Q: The target is an ABC transporter domain-containing protein from Chloroflexi bacterium RBG_13_50_10, possibly a single domain of it: MGLMERAKDQVRKFSGGMKRRLSIAMALVSDPQVLFLDEPTLGLDPQARRAIWEHIAGLKGKKTILLTTHYMEEADSLSDRIGIIDEGRVVALGTSQELKKNLFGMRNMVVSTESLTAEVIADLHNKYSRVAVTKGQLKISHKDLDFKEIVNHLHSRGVTVYSAALEQPTLEDVFIQITGKKLRD

The starting nanobody, numbered sequentially along its chain, is: QVQLVESGGGSVQAGGSLRLSCAASGSSSIFNIMGWYRQAPGKQRELVAAINNLGGTKYADFVKGRFTISRDNAKNTVYLQMNSLKPEDTAVYYCKAKNFRGGVGIGAKNYWGQGTQVTVSS

Backbone model:
Amino acid sequence: MGLMERAKDQVRKFSGGMKRRLSIAMALVSDPQVLFLDEPTLGLDPQARRAIWEHIAGLKGKKTILLTTHYMEEADSLSDRIGIIDEGRVVALGTSQELKKNLFGMRNMVVSTESLTAEVIADLHNKYSRVAVTKGQLKISHKDLDFKEIVNHLHSRGVTVYSAALEQPTLEDVFIQITGKKLRD
Amino acid sequence: QVQLVESGGGSVQAGGSLRLSCAASGSSSIFNIMGWYRQAPGKQRELVAAINNLGGTKYADFVKGRFTISRDNAKNTVYLQMNSLKPEDTAVYYCKAKNFRGGVGIGAKNYWGQGTQVTVSS
Repeated sequence: MGLMERAKDQVRKFSGGMKRRLSIAMALVSDPQVLFLDEPTLGLDPQARRAIWEHIAGLKGKKTILLTTHYMEEADSLSDRIGIIDEGRVVALGTSQELKKNLFGMRNMVVSTESLTAEVIADLHNKYSRVAVTKGQLKISHKDLDFKEIVNHLHSRGVTVYSAALEQPTLEDVFIQITGKKLRD
Repeated sequence: QVQLVESGGGSVQAGGSLRLSCAASGSSSIFNIMGWYRQAPGKQRELVAAINNLGGTKYADFVKGRFTISRDNAKNTVYLQMNSLKPEDTAVYYCKAKNFRGGVGIGAKNYWGQGTQVTVSS
């Protein structure tokens, strides 16, 4: 009797990530065959999210887990098979690699920048398959990206480059390819 | 109903060029993948080139930079520019379109054209 009340007191003193881990543990008390996790890391900072990811990873192979998330990296990191839903229907189902095969090996170059101009952005749109600009970040998607050429071009146009990296395709890229929609920026 | 109509086939001398077109009708949406396959007599149908709706392309190894695939989404049409043609390129060329609205891996729909003959004489 008093053990449950002392446990509840300790939960009130925990961070959001600790409370989320305890909620998962409490759901496991009945030893279920199937565990449903609805947005299990929503509202958590990155460190707390990683801790929940590690906990969920420890349950894989022991339970059947159905996980929902709006975070594409979370789905990619944790899932054995991924379902993508759009307009109330399943539009993709498979492993991460199966879903990405139809991107035909396109890669992303992600550049942290300052002083991008509309003229430079228009030039990039003319040369590359896809260009996306957000605050302080430029993403170029293309097959056979030439990292050195892109950095040199940006430099010659007066663009400040703080960092640049080549990245593998993401599930966001898959979603855009399948639906023709952009995710909300 | 979806129909794919190929055009631009014909006969050409080795080293010549042809441009194949495939117009899709009966669809209100953009196809996720469009492409070209070919089949020579006594051989299996093989991929030549494919293009996705993001502009990503894939080519068979035997293309070696001689062919270029492109698409015009407004016209729902895919093109294959074939340069430096060889007698070995002689085949029936088929247009293929794939729509993911039935779900990738569980019900994607594939559509094929009736084919257009390409003949390359030495």

A: Every structure and every effect on binding described here is a computed prediction, not a measurement.

Q: What does the nanobody mutation A50Y do?

A: It is predicted to diminish binding sharply. A50, in CDR2, rests against target F104, and with tyrosine there no reliable complex emerges. The ring probably needs more room than this spot offers. The starting design remains the parent sequence.

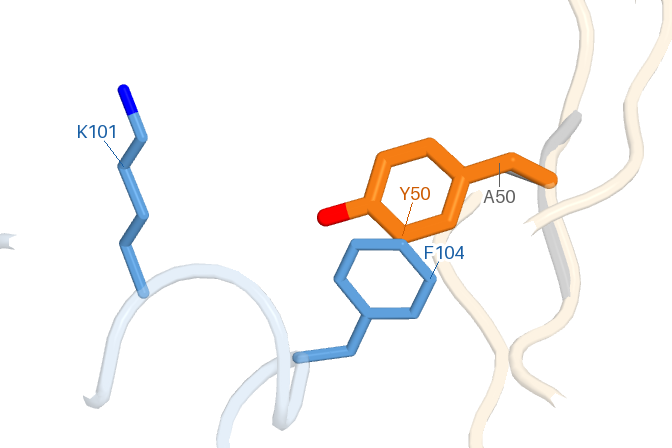
A50Y is overlaid on the parent's pose near target K101 and F104, with the old side chain gray, the new one orange and target residues blue. Dashes in these pictures mark polar contacts in a single prediction; the text follows the consensus of the predictions, so the two can differ.

Q: How about S29F, L54F and A108G together?

A: Computed binding goes down, so none is kept. In CDR2, L54 touches target I176 and Q177, while F54 also reaches L103, M106 and R130. Binder N53 gains a hydrogen bond to target Q177. Position 29 stays clear of the target, and G108 only grazes target V91. These added contacts do not explain the decline.

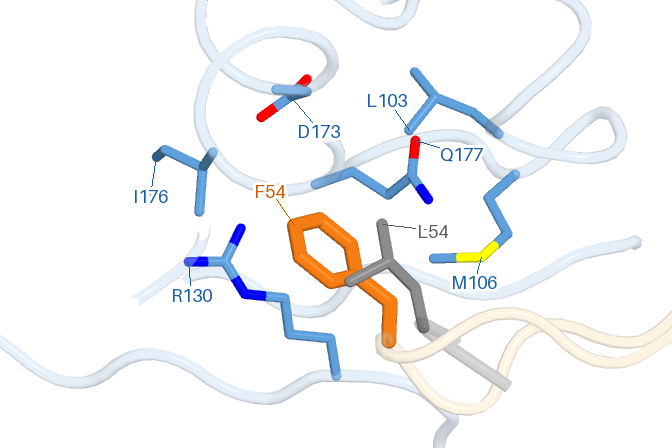
L54F is shown with target L103, M106, R130, I176 and Q177.

Q: And N52R, N53S and G56M, all in CDR2?

A: This design is far inferior by the score, and its placement is uncertain. In the parent, N52 and N53 hydrogen-bond to the backbone of target N102 and Q177, respectively, while G56 skims F104 and M106. Arginine may be too long and serine too short to replace those amides, though methionine could also interfere.

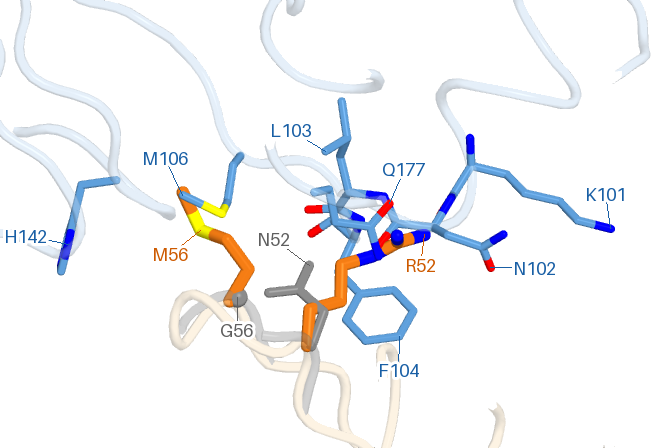
N52R and G56M are overlaid on the parent's pose near target N102, L103, F104 and M106.

Q: What happens with L54F, G56N and I106V?

A: They are predicted to boost binding, and this becomes the parent sequence. F54 again spreads across target L103, M106, R130, I176 and Q177. Where glycine offered almost nothing, N56 lies against target M106 and hydrogen-bonds to S129 and the L103 backbone. In CDR3, the shorter V106 keeps just a light touch on target L93. Since L54F also appeared in a losing design, N56 is a plausible contributor, but its effect is not isolated.

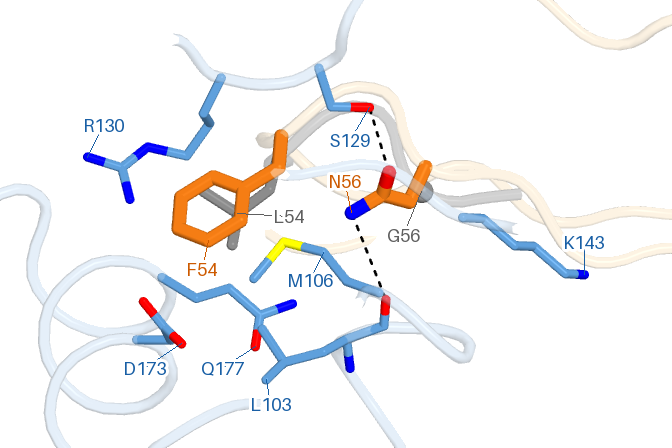
L54F and G56N are shown with target L103, M106, S129, R130 and Q177.

Q: What about I51G alone?

A: Computed binding falls steeply, and the model cannot settle on a pose. I51 only brushes target F104, so that contact hardly explains it. This position usually faces into the nanobody's core, and glycine may leave CDR2 without support.

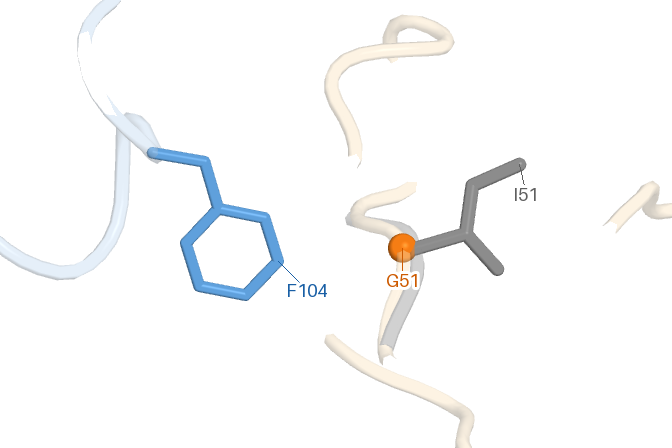
I51G is overlaid on the parent's pose beside target F104.

Q: How does a design with N56G, V106I and K109E fare?

A: It is expected to hurt binding greatly. G56 gives up the asparagine's hydrogen bonds and its contact with target M106, merely grazing F104. I106 reaches target V90 and L93, binder N52 gains a bond to the target's L103 backbone, and position 109 has no lasting contact either way. This fits an important role for N56, although the charge reversal at 109 may matter too.

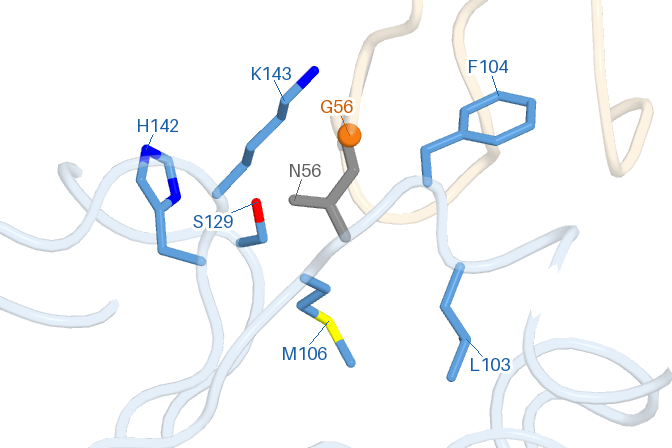
N56G is shown with target L103, F104, M106 and S129.

Q: What of I51E, F100N and G103L?

A: The design is much inferior by the score, with no dependable pose. In CDR3, F100 lies against target N102 and I178, and G103 passes close to V90 and V91. Asparagine removes hydrophobic surface, leucine may crowd the target's strand, and glutamate at 51 probably buries a charge. Any of these could be responsible.

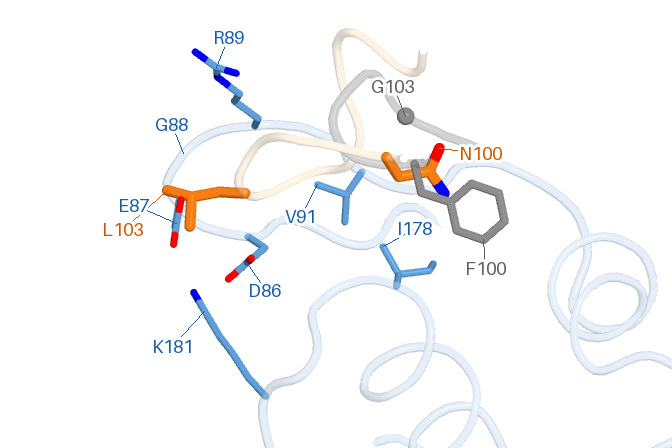
F100N and G103L are overlaid on the parent's pose near target R89, V91 and I178.

Q: And F54N, R101H and V106D?

A: Computed binding drops a long way, and no convincing complex forms. Asparagine cannot cover the broad patch under F54, and mostly neutral histidine is a poor substitute in R101's salt bridge with target E87. Aspartate would also bring a charge near the target's greasy L93. Their separate costs are unknown.

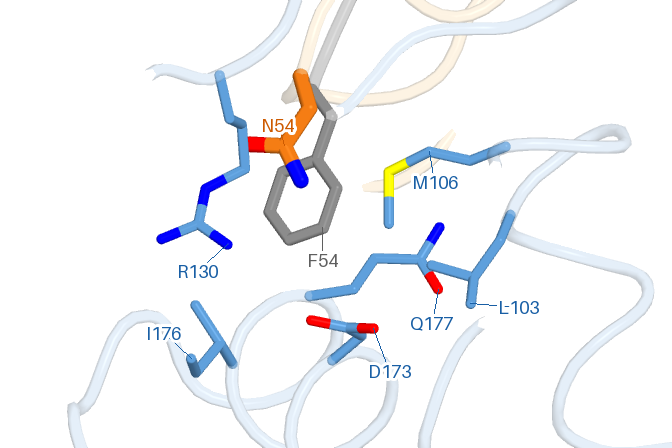
F54N is overlaid on the parent's pose among target L103, M106, R130, I176 and Q177.

Q: What does G55F do?

A: A large loss of binding is predicted, with the pose left unresolved. G55 sits in the CDR2 turn, just touching target S129. The turn may need backbone angles that suit glycine, or there may be no space for a ring.

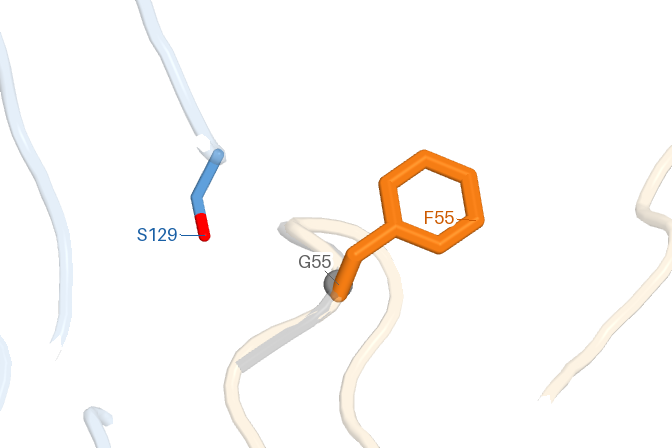
G55F is overlaid on the parent's pose beside target S129.

Q: How about N53I, F54L and V104A?

A: They are expected to hurt badly, and the nanobody has no trustworthy placement. Isoleucine's side chain cannot make N53's hydrogen bond to the target's Q177 backbone. Alanine trims V104, which contacts target A92 and I178 while pairing its backbone with V91 and L93. Leucine at 54 allowed a pose in the starting design, so it seems unlikely to be the sole cause.

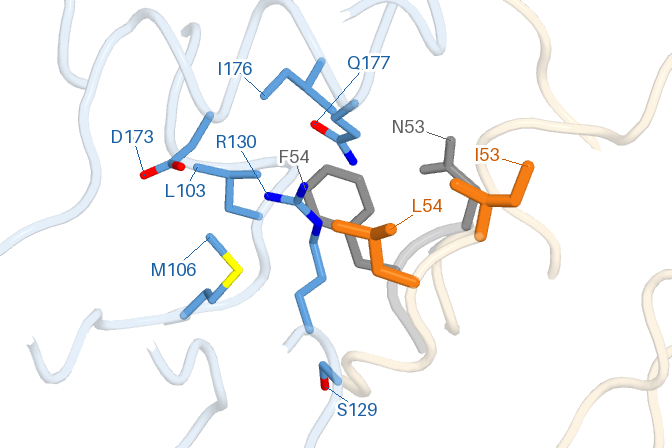
F54L and N53I are overlaid on the parent's pose near target L103, M106, R130, I176 and Q177.

Q: What about F54S with G55H?

A: By the score this pair is far inferior, and it yields no credible pose. Serine would leave most of the patch around target L103, M106 and I176 uncovered. Histidine, like the earlier phenylalanine, puts a ring at 55 near target S129, so either mutation might be enough.

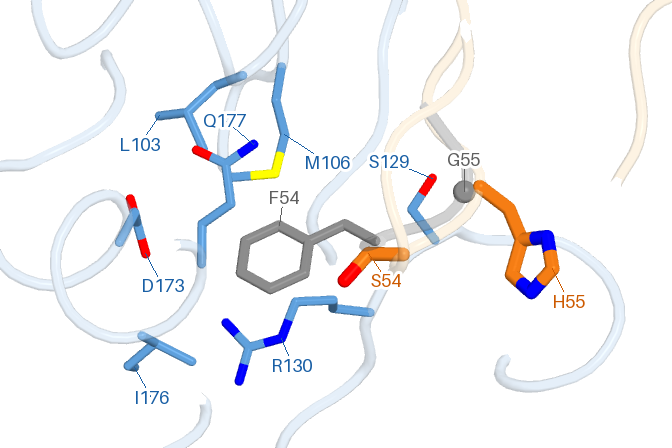
F54S and G55H are overlaid on the parent's pose near target L103, M106, S129 and I176.

Q: And N53L with F54T?

A: Computed binding goes down heavily, again without a reliable pose. Leucine lacks the amide that bonds to the target's Q177 backbone, and threonine is much smaller than the ring it replaces. These neighbors seem to need a polar group at 53 and hydrophobic bulk at 54, though neither is changed alone.

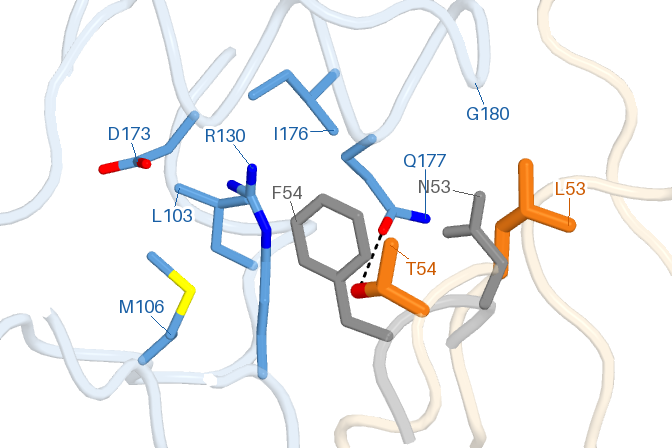
F54T and N53L are shown with target L103, M106, R130, I176 and Q177.

Q: What does F100L do?

A: It is expected to help binding, and it joins the parent sequence. Leucine touches target N102 and I178, just as phenylalanine does. Meanwhile, binder V104 loses its backbone bond to target V91 and its contacts with A92 and I178. A smaller hydrophobic side chain may let CDR3 settle more comfortably, but the contacts alone do not account for the gain.

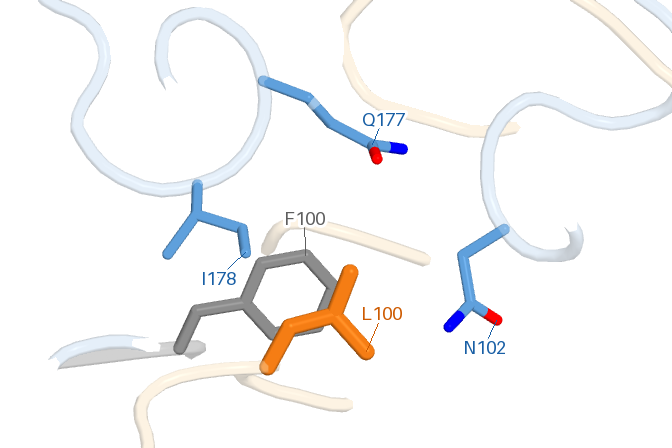
F100L is shown with target N102, Q177 and I178.

Q: How do I51Y, L100R and G102P fare?

A: They are predicted to diminish binding severely, leaving the pose in doubt. Arginine brings a charge to where L100 meets target N102 and I178. Proline stiffens the loop and removes a backbone hydrogen-bond donor beside target V91. Tyrosine may overfill the inward-facing position 51. The blame cannot be divided among them.

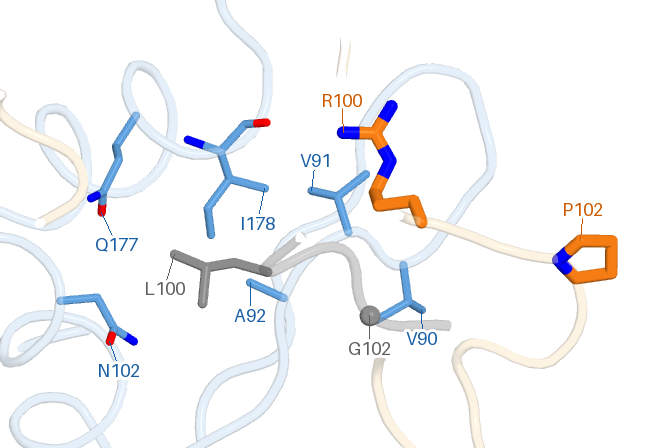
L100R and G102P are overlaid on the parent's pose near target V91, N102 and I178.

Q: What about S29F with K98T?

A: This design is superior by the score and becomes the parent sequence. Neither position holds a steady contact with the target before or after, so the effect is probably indirect, through loop shape. In CDR1, F31 now leans on target I178 and T179, while N32 loses its bond to the Q177 backbone. Binder N53 adds a hydrogen bond to target Q177, and L100 lets go of I178. S29F was also in an earlier losing design, and neither mutation can be credited alone.

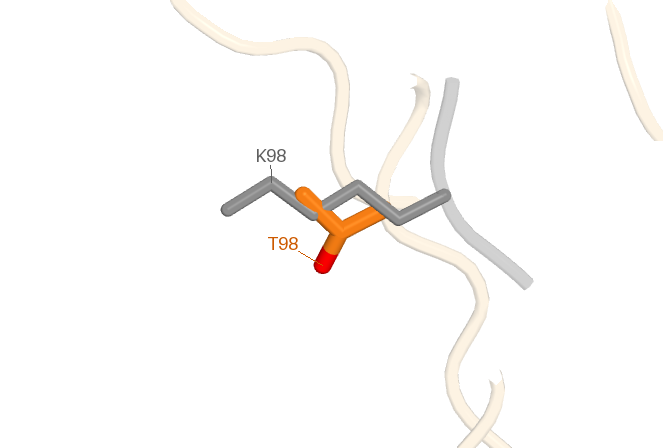
K98T is shown, with no target residue near enough to be drawn.

Q: And I33F with N53E?

A: Computed binding plunges, and no pose is well supported. I33, in CDR1, fits against target N102 and F104, where a ring may be too bulky. N53 hydrogen-bonds to both the backbone and side chain of target Q177, and charged glutamate cannot donate such bonds as an amide does. Either could spoil the fit.

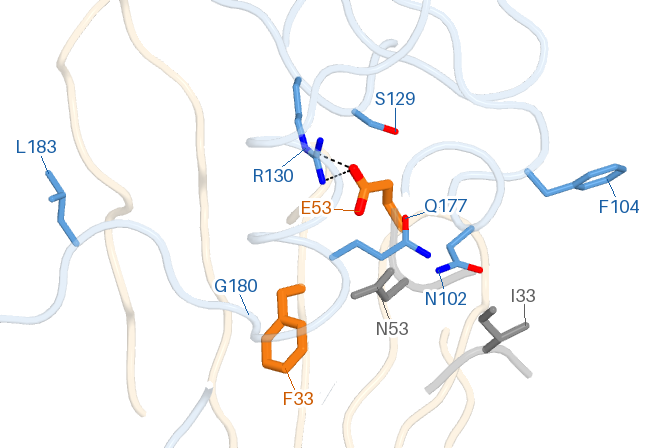
N53E and I33F are shown with target N102, F104 and Q177.

Q: What does A50I do?

A: It is expected to hurt, though less than tyrosine did in the starting design. I50 still contacts target F104, but binder N56 loses its hydrogen bonds to target S129 and the K143 backbone, along with its packing against K143. The extra bulk probably nudges CDR2 out of place, so alanine stays.

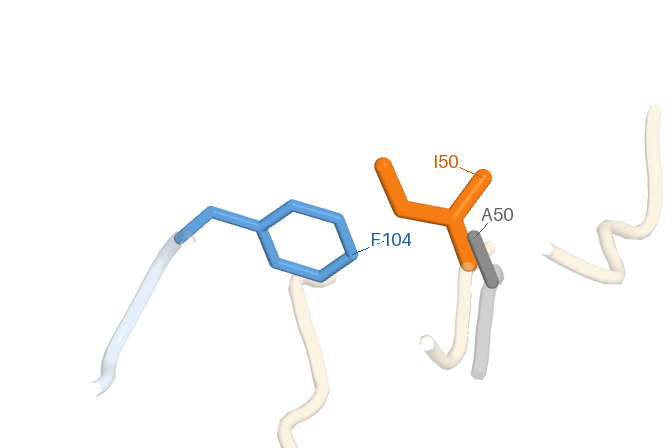
A50I is shown beside target F104.

Q: How about A50D, I51V and R101I?

A: They are predicted to diminish binding greatly, with no believable complex. Aspartate puts a charge against target F104. R101, although near the like-charged target R89, now forms a salt bridge with D86, lies along V91 and hydrogen-bonds to the I178 backbone. Isoleucine can reproduce neither polar interaction. I51V is chemically milder, but is not tested separately.

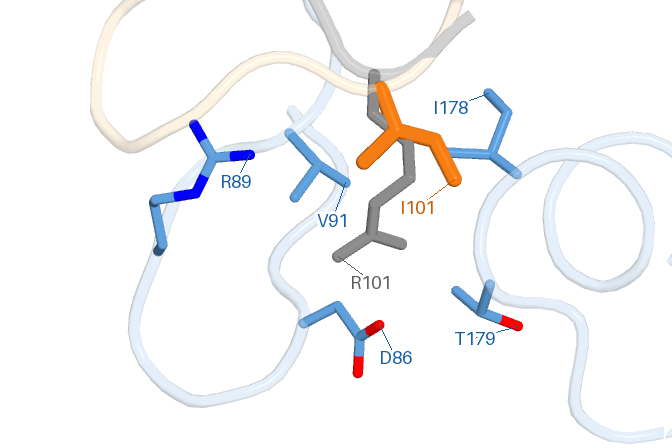
R101I is overlaid on the parent's pose near target D86, R89, V91 and I178.

Q: Which design is best overall?

A: The one carrying S29F, L54F, G56N, K98T, F100L and I106V. It is far superior to the start by the score, and its interface is predicted with confidence: QVQLVESGGGSVQAGGSLRLSCAASGSSFIFNIMGWYRQAPGKQRELVAAINNFGNTKYADFVKGRFTISRDNAKNTVYLQMNSLKPEDTAVYYCKATNLRGGVGVGAKNYWGQGTQVTVSS

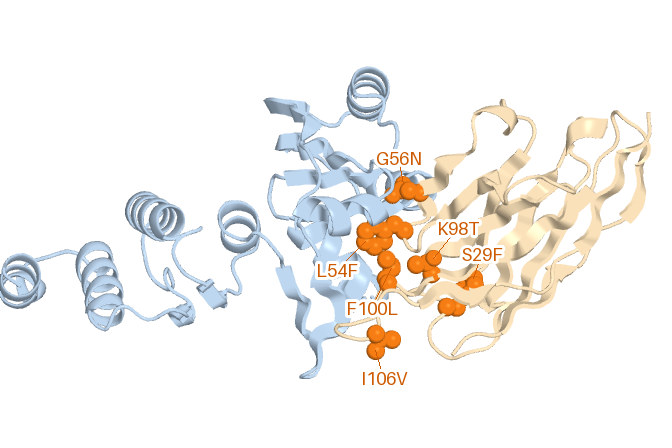
The final complex shows the target in pale blue and the nanobody in pale orange, with side chains that differ from the start as orange spheres.

Q: What does this target want from a binder?

A: The predictions favor a close fit around target F104, supplied by binder I33, A50, N52 and K58, with 50 kept small. They favor a large hydrophobic residue at 54 over target L103, M106, R130, I176 and Q177. Around it, asparagines supply hydrogen bonds: N52 to the target's N102 backbone, N53 to Q177, and N56 to S129 and the K143 backbone.

In CDR3, they prefer leucine to phenylalanine at 100, beside target N102 and Q177, and retain arginine at 101 for target D86. G102 and G103 pair their backbones with target V91, and V104 covers L93. From CDR1, F31 covers target I178 and T179.

The clearest things to avoid are bulk at 50 or 55 and glycine at 51. Small polar residues at 54, polar or charged ones at 100, and replacements for N52, N53, N56 or R101 also look unfavorable, though that evidence comes only from combined mutations.